Student: The target is a pilus assembly protein from Verrucomicrobiae, with this sequence: MKHAVLLDTGPLVALLDRRDQWHAWAKDAAKQVRLPWLTTEAILTEACFLLASHSDALKQIEAYASRGAFQLLPLTADALRTALSIMRKYADVPMSFADASLVLNSELQPQASIFTLDSDFSIYRRQDGTPLQLLAPFAA

The starting nanobody, numbered sequentially along its chain, is: EVQLVESGGGLVQAGGSLRLFCAASGFTVRDYIIAWLRQAPGKRREWVALISEGGIINYADSVKDRFTISRDNAKNTVSLQMNSLKPEDTAIYFCARWKRRDSDLWGQGTQVTVSS

The two are predicted to dock like this:
């Protein structure tokens, strides 16, 4: 059965850049992932910046978008406040706004695993204190 | 001061076996995610295997069931047992300490050459 995911920047970049050292992992992991990928504008902002110098990568993102691969979760005023609160909680790790946008949405999408290459997601916790569900090379 | 040193590489015939070692100094391997990666001539570095601080082990599909990663906390080493070697396994093999999105410490690499 394919998994619902909250998509982080790392696997998206790794999937779209065949030169990335995690490309093979991202490709194999993506076979287990259900579309659409849940994600946020903050994540796409990071991914597009990182891929700007890679030929064809932005065209690939456009192709994925045209097929309905991305479901963008909204940044409401409540979501913004929650993200900033989480960032303050993890200020010493630290946590980016893009990371916080996925952590807050993990509460609203409890069936979704965070699809990531960032081991800091092993540190962050749900509001009830339990570990986040991860699809990552370093997670079960 | 903080180092990873790979050893155990060499020339081996196809179908043979080889064991690589990654020795750490200046830090404890158990506290980090340690990965093996490889780089074949003219190719990009690619992930092979990893072991997390919690003991989670994972492999690239191309090496699954042929390679075994393990950790020896007493010797502060991580090893990679490579069986049923193929010419396409020929590469420089690196061990690396994973931190966040990428590795922050690399060894010098050890050459593995698999002849037909």
């Amino acid at each position: 059965m394919k998994h619902a995911v909250l998509l982080d920047t790392g696997p998206l970049v790794a999937l779209l850049d065949r030169r990335d050292q995690w490309h093979a992992w991202a490709k194999d992991a993506a076979k287990q992932v259900r579309l659409p990928w849940l994600t946020t504008e903050a994540i796409l902002t990071e991914a597009c910046f990182l891929l700007a110098s890679h030929s064809d990568a932005l065209k690939q993102i456009e192709a994925y978008a045209s097929r309905g691969a991305f479901q963008l979760l909204p940044l409401t005023a409540d979501a913004l406040r929650t993200a900033l609160s989480i960032m303050r909680k993890y200020a010493d790790v630290p946590m980016s706004f893009a990371d916080a946008s996925l952590v807050l949405n993990s509460e609203l999408q409890p069936q979704a695993s965070i699809f990531t290459l960032d081991s800091d997601f092993s540190i962050y916790r749900r509001q009830d204190g339990t570990p986040l569900q991860l699809l990552a090379p370093f997670a079960a | 001061e903080v180092q990873l040193v790979e050893s155990g590489g060499g020339l081996v015939q196809a179908g043979g076996s080889l064991r690589l070692f990654c020795a750490a100094s200046g830090f404890t391997v158990r506290d980090y995610i340690i990965a093996w990666l490889r780089q074949a001539p003219g190719k990009r570095r690619e992930w092979v295997a990893l072991i997390s601080e919690g003991g989670i082990i994972n492999y690239a599909d191309s090496v699954k069931d042929r390679f075994t990663i393990s950790r020896d906390n007493a010797k502060n080493t991580v090893s990679l047992q490579m069986n049923s070697l193929k010419p396409e396994d020929t590469a420089i093999y690196f061990c690396a300490r994973w931190k966040r999105r990428d590795s922050d410490l690399w060894g010098q690499g050890t050459q593995v050459t698999v002849s037909s």

Tutor: Every structure and binding effect discussed here is computed, and none is measured.

Student: Is the binder's Arg101→Ser a gain, a loss or neutral for binding?

Tutor: A predicted loss. Arg101, in the CDR3 loop, rests against the target's Asp118, and with serine there is no reliable model of the complex. A long, positive side chain probably suits this acidic neighbor better than a short, neutral one. The starting design remains the current lead.

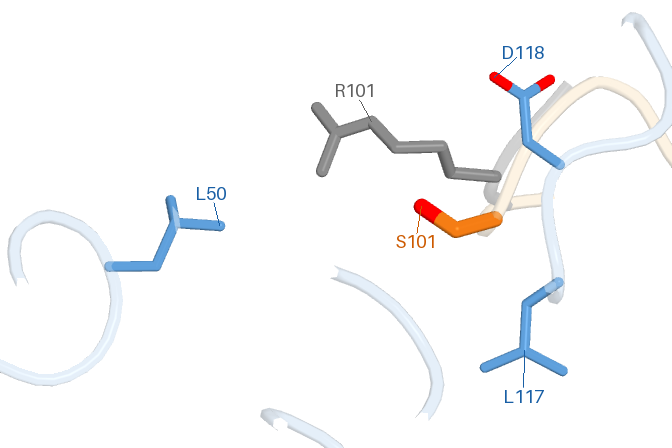
Arg101→Ser near the target's Leu117 and Asp118, with the old side chain gray, the new one orange and target residues blue. In every panel, a dashed line is a polar contact in that particular model; some don't hold up in repeat predictions, and the text doesn't count them.

Student: Is binding lower or higher after Lys99→Arg, Arg100→Tyr and Ser103→Phe, all in CDR3?

Tutor: Lower, by prediction. Lys99 and Ser103 have no consistent contact with the target, while Arg100 hydrogen-bonds to the target's Val93 backbone and forms a salt bridge with its Asp120. Tyrosine cannot supply that charge, but this candidate's placement is uncertain, and any of the edits could be responsible.

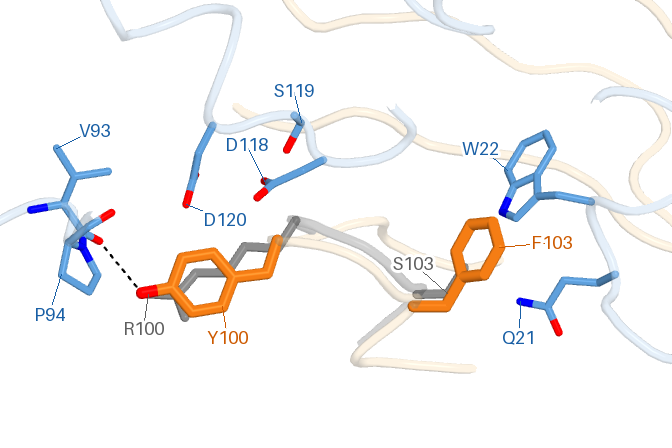
Arg100→Tyr and Ser103→Phe, with the target's Gln21, Trp22, Val93 and Asp120.

Student: Is Ser103→Trp alone likely to harm binding?

Tutor: No, it is predicted to help greatly. Where serine made no lasting contact, tryptophan packs against the target's Gln21 and Trp22 and hydrogen-bonds to Gln21. Its broad ring, which also carries a hydrogen-bond donor, seems to cover surface that was going unused. This candidate becomes the current lead.

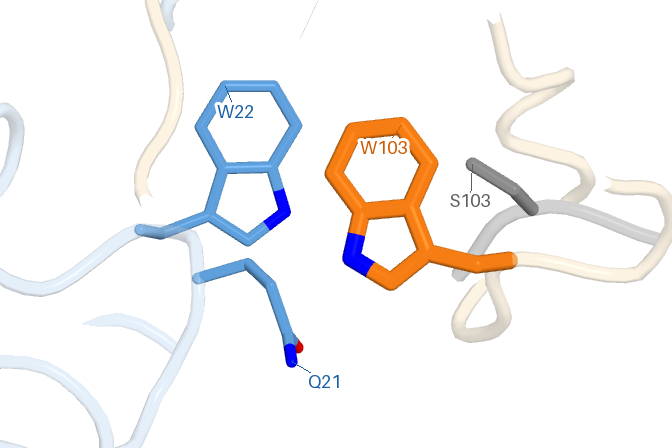
Ser103→Trp beside the target's Gln21 and Trp22.

Student: Do Ser52→Val, Ile56→Glu and Arg101→Asn leave binding intact?

Tutor: No, predicted binding is badly impaired. In the current lead's CDR2, Ser52 touches the target's Phe138, and Ile56 lies along Phe138, Ala139 and Ala140. Arg101 forms salt bridges with the target's Asp99 and Asp118. The candidate has no dependable pose, but putting a charge on a nonpolar patch and removing one from an acidic patch are both plausible costs.

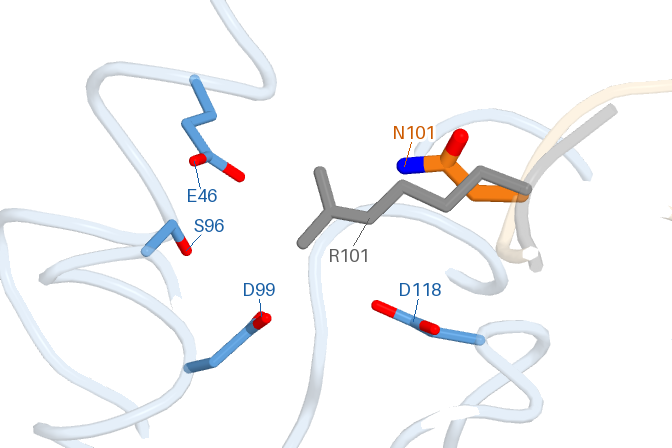
Arg101→Asn near the target's Glu46, Asp99 and Asp118.

Student: Is the binder improved by Ser52→Thr and Trp98→Tyr?

Tutor: It appears so in the predictions. Threonine keeps serine's contact with the target's Phe138. In CDR3, Tyr98 gives up tryptophan's packing against the target's Leu117, but retains the hydrogen bond to that residue's backbone and the packing against Trp22. It also adds a hydrogen bond to Trp22. That may explain the gain, although threonine could contribute. Both edits join the current lead.

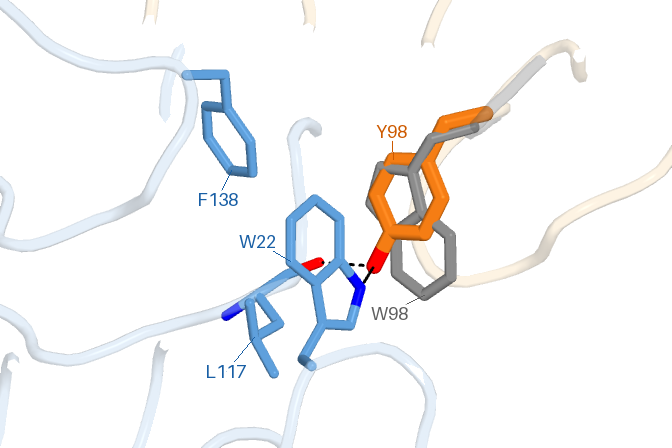
Trp98→Tyr among the target's Trp22, Leu117 and Phe138.

Student: What would you expect from Leu50→Gln, Arg100→Ser and Trp103→Tyr?

Tutor: Expect much weaker binding. The binder's Leu50, in CDR2, nestles against the target's Trp22, Pro137 and Phe138, a greasy setting for a polar glutamine. The other edits remove Arg100's salt bridge to Asp120 and shrink the ring lying on Gln21 and Trp22. No convincing complex emerges, and the three effects cannot be separated.

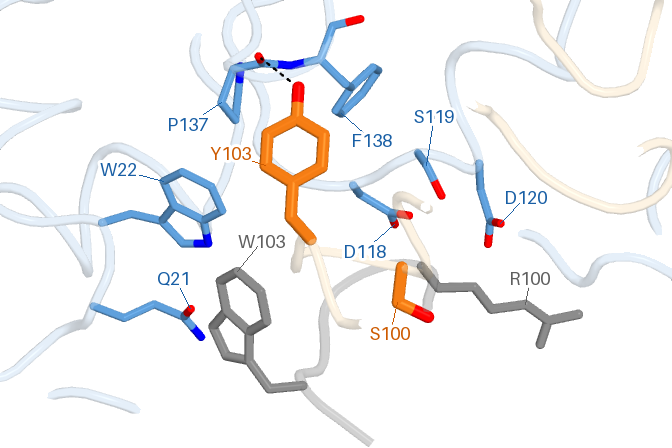
Arg100→Ser and Trp103→Tyr, with the target's Gln21, Trp22, Ser119 and Asp120.

Student: How would you label Thr52→Ser, Arg100→Tyr and Trp103→Thr: gain, loss or neutral?

Tutor: A large predicted loss. Serine at 52 touched the target's Phe138 in earlier leads, so I suspect the other edits more. Threonine is too small to cover Gln21 and Trp22 as Trp103 does, and tyrosine lacks Arg100's charge for Asp120. The new contacts are unknown because the pose is unreliable.

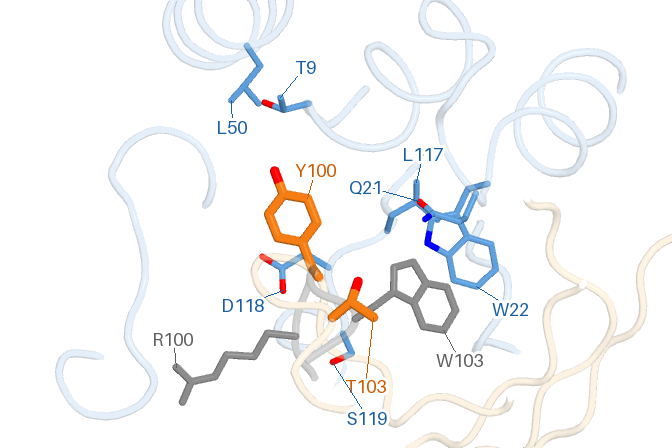
Arg100→Tyr and Trp103→Thr laid onto the current lead's pose, near the target's Gln21, Trp22 and Ser119.

Student: Does Leu50→Pro make binding lower or higher?

Tutor: Far lower, the predictions say. This edit alone leaves the binder without a trustworthy pose. Proline cannot reach as leucine does toward the target's Trp22, Pro137 and Phe138, and it may also distort the binder's strand by restricting the backbone and removing an amide hydrogen.

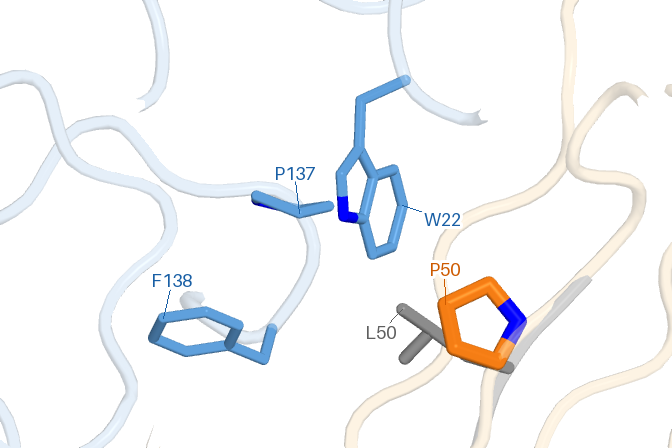
Leu50→Pro laid onto the current lead's pose, facing the target's Trp22, Pro137 and Phe138.

Student: Are Thr52→Asn and Tyr98→Trp likely to be harmful?

Tutor: Yes, they are predicted to be very harmful. Asn52 still touches the target's Phe138 and adds a hydrogen bond to its backbone. Trp98 packs against Trp22, Leu117 and Phe138 but lacks tyrosine's hydrogen bond to Trp22. Elsewhere, the binder's Ile56 loses contact with Ala139, and Trp103 with Gln21. Extra local contacts may come at the expense of the overall fit.

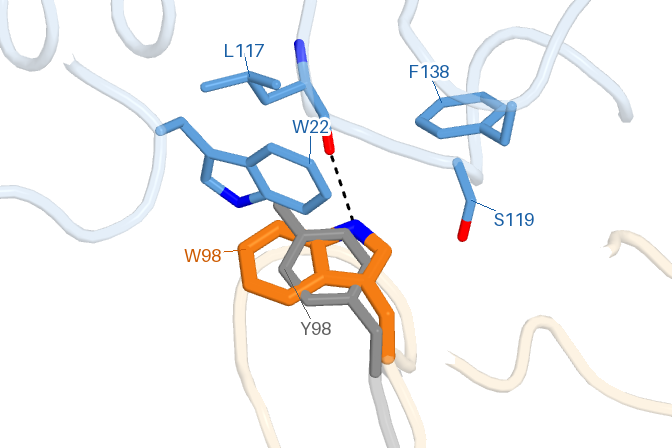
Tyr98→Trp beside the target's Trp22, Leu117 and Phe138.

Student: Does binding survive Asn58→Val, Tyr98→Asn and Trp103→Leu?

Tutor: No, it is predicted to suffer severely. Asn58, in CDR2, hydrogen-bonds to the backbone of the target's Pro137, which valine's side chain cannot do. The other edits remove two aromatic rings from around the target's Trp22. Each is a plausible cost, though there is no credible pose to check them against.

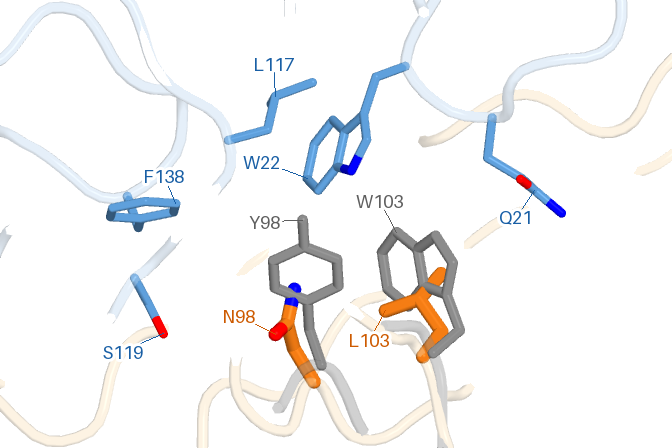
Tyr98→Asn and Trp103→Leu laid onto the current lead's pose, near the target's Gln21, Trp22 and Leu117.

Student: Do Leu50→Val and Asn58→Trp improve the binder?

Tutor: It appears not; predicted binding worsens sharply, and the binder's placement becomes uncertain. Valine is nonpolar but may be too short to span the target's Trp22, Pro137 and Phe138. Tryptophan puts a bulky ring where a small amide bonded to the Pro137 backbone. Either could be responsible.

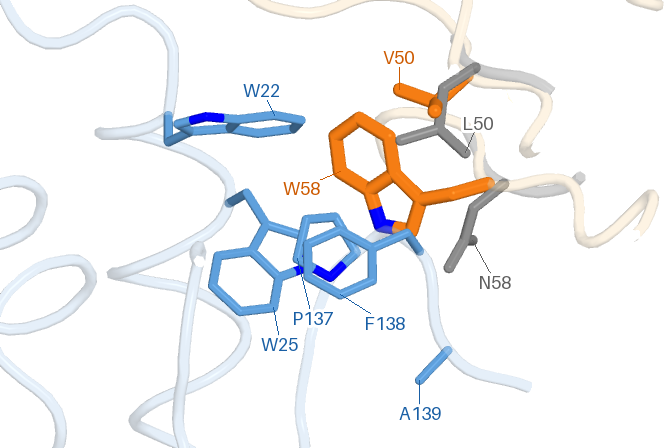
Leu50→Val and Asn58→Trp laid onto the current lead's pose, with the target's Trp22, Trp25, Pro137 and Phe138.

Student: What should I expect from Arg30→Ser, Lys99→Leu and Arg100→Gly?

Tutor: Expect stronger binding, probably. Position 30, in CDR1, has no steady target contact before or after, and Leu99 only grazes the target's Ser119. Gly100 loses arginine's links to Val93 and Asp120 while keeping the backbone hydrogen bonds to Ser119. So that salt bridge is dispensable here. Glycine might let the loop settle more comfortably, but the contacts do not explain the gain. All three edits enter the current lead.

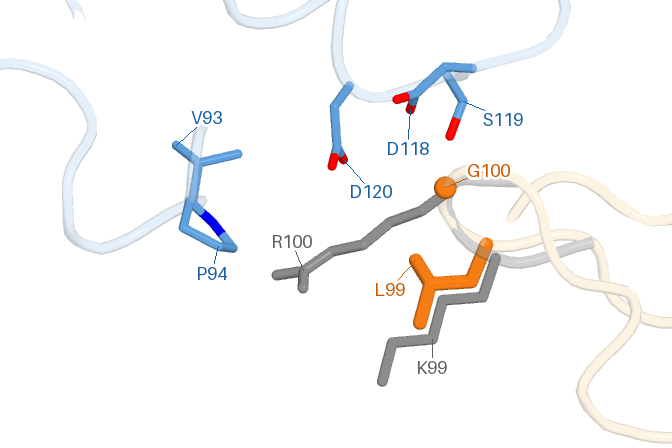
Lys99→Leu and Arg100→Gly near the target's Val93, Ser119 and Asp120.

Student: Gain, loss or neutral for Asn58→Leu with Tyr98→Phe?

Tutor: A heavy predicted loss, with no well-defined complex. Leucine is about asparagine's size but cannot bond to the target's Pro137 backbone. Phenylalanine keeps tyrosine's ring but lacks the hydroxyl for bonding to Trp22. Since the shapes change little, I infer that at least one of these polar groups matters.

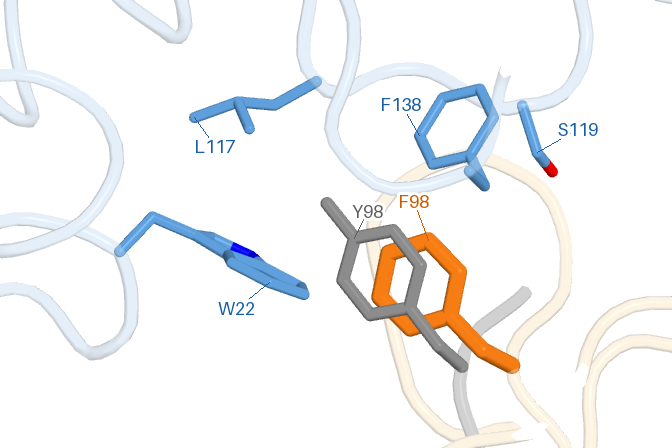
Tyr98→Phe beside the target's Trp22, Leu117 and Phe138.

Student: Is binding lower or higher with Leu50→Phe, Ile56→Leu and Arg101→Lys?

Tutor: Much lower, as modelled. Phe50 keeps the target's Pro137 and Phe138 but loses Trp22, while Leu56 adds Phe138 to its contacts with Ala139 and Ala140. Lys101 touches Asp118 without the salt bridges that arginine makes to Glu46 and Asp118 in the current lead. Arginine's broad charged tip may be better at spanning two acids, though the loss could also come from CDR2.

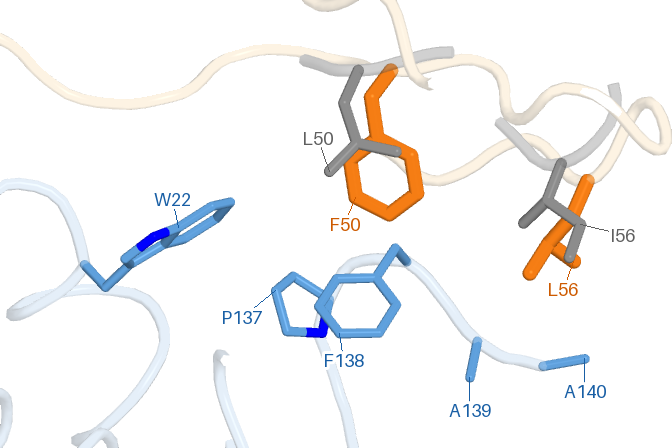
Leu50→Phe and Ile56→Leu, with the target's Trp22, Pro137, Phe138, Ala139 and Ala140.

Student: Would Ile33→Leu and Asn58→Trp harm binding?

Tutor: Yes, severely, according to the predictions. In CDR1, Leu33 touches the target's Phe138 as isoleucine did. Trp58 trades the Pro137 hydrogen bond for packing against Trp25. The binder's framework contacts shift too: Trp47 loses Trp25 and rearranges its contacts with Gln21, and Leu37 loses Gln21. Trp103 gains a hydrogen bond to Gln21, but that apparently does not compensate. The new ring may be displacing Trp47.

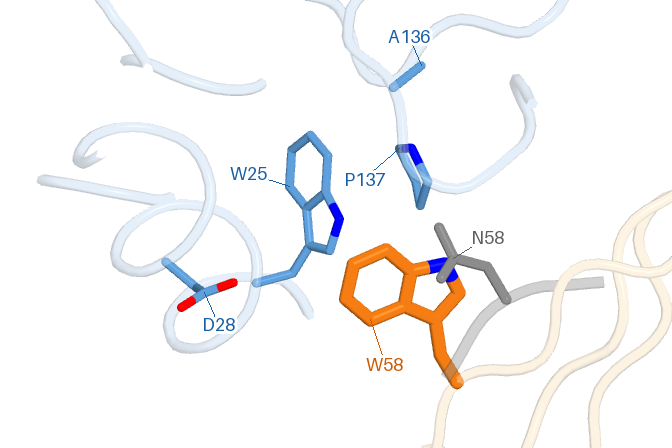
Asn58→Trp near the target's Trp25 and Pro137.

Student: Do Ile56→Val, Tyr98→Trp and Gly100→Arg leave binding intact?

Tutor: No, they impair predicted binding. Val56 keeps the target's Ala140 but loses Ala139. Trp98 gains packing against Leu117 and loses the hydrogen bond to Trp22. Arg100 restores the salt bridge to Asp120, which is not enough to make up for whatever the combination costs. The current lead stays.

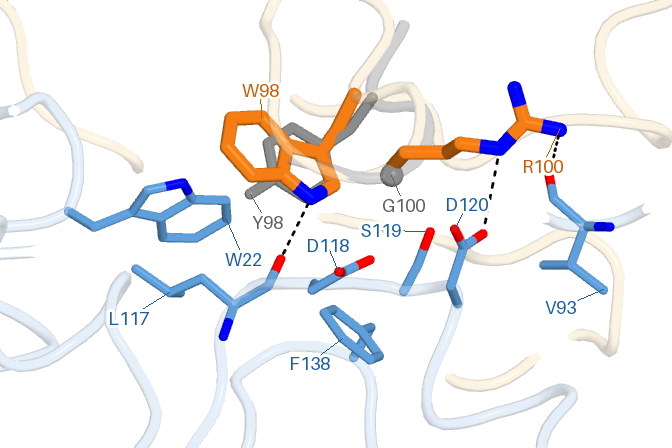
Tyr98→Trp and Gly100→Arg, with the target's Trp22, Leu117, Ser119 and Asp120.

Student: Which design comes out best overall?

Tutor: The one carrying Arg30→Ser, Ser52→Thr, Trp98→Tyr, Lys99→Leu, Arg100→Gly and Ser103→Trp. It has a confidently modelled interface and is predicted to bind far better than the starting design. Its sequence is: EVQLVESGGGLVQAGGSLRLFCAASGFTVSDYIIAWLRQAPGKRREWVALITEGGIINYADSVKDRFTISRDNAKNTVSLQMNSLKPEDTAIYFCARYLGRDWDLWGQGTQVTVSS

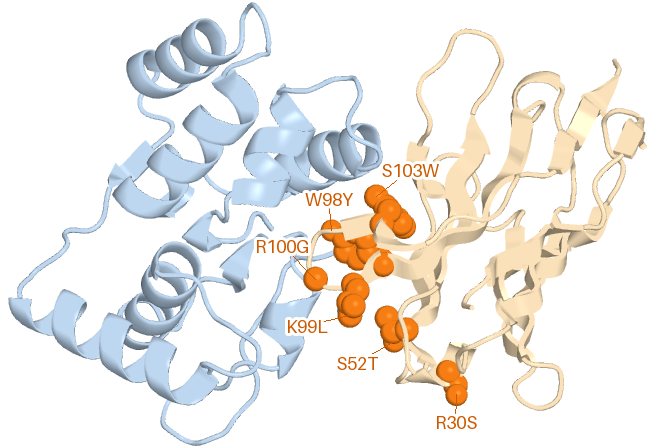
The final complex, with the target pale blue, the binder pale orange and side chains that differ from the start as orange spheres.

Student: What does this target want from a binder?

Tutor: The predictions favor close packing around the target's Gln21, Trp22, Pro137 and Phe138. Tryptophan at binder position 103 has the clearest support, since it helps greatly on its own. Position 50 favors a medium-sized nonpolar leucine. Ile33, Thr52 and Ile56 cover the target's Phe138 to Ala140 stretch, while the framework's Leu37 and Trp47 meet Gln21 and, for Trp47, Trp22 and Trp25.

The favored polar contacts are Asn58's amide to the Pro137 backbone, Tyr98's hydroxyl to Trp22, and Arg101's charge beside Glu46 and Asp118. Position 100 bonds to Ser119 through its backbone, so glycine can serve there.

The predictions argue most directly against proline at 50 and serine at 101. On less certain evidence from combined edits, they also disfavor other replacements for Leu50, Tyr98 or Arg101, nonpolar or bulky side chains at 58, a negative charge at 56, and anything smaller than tryptophan at 103.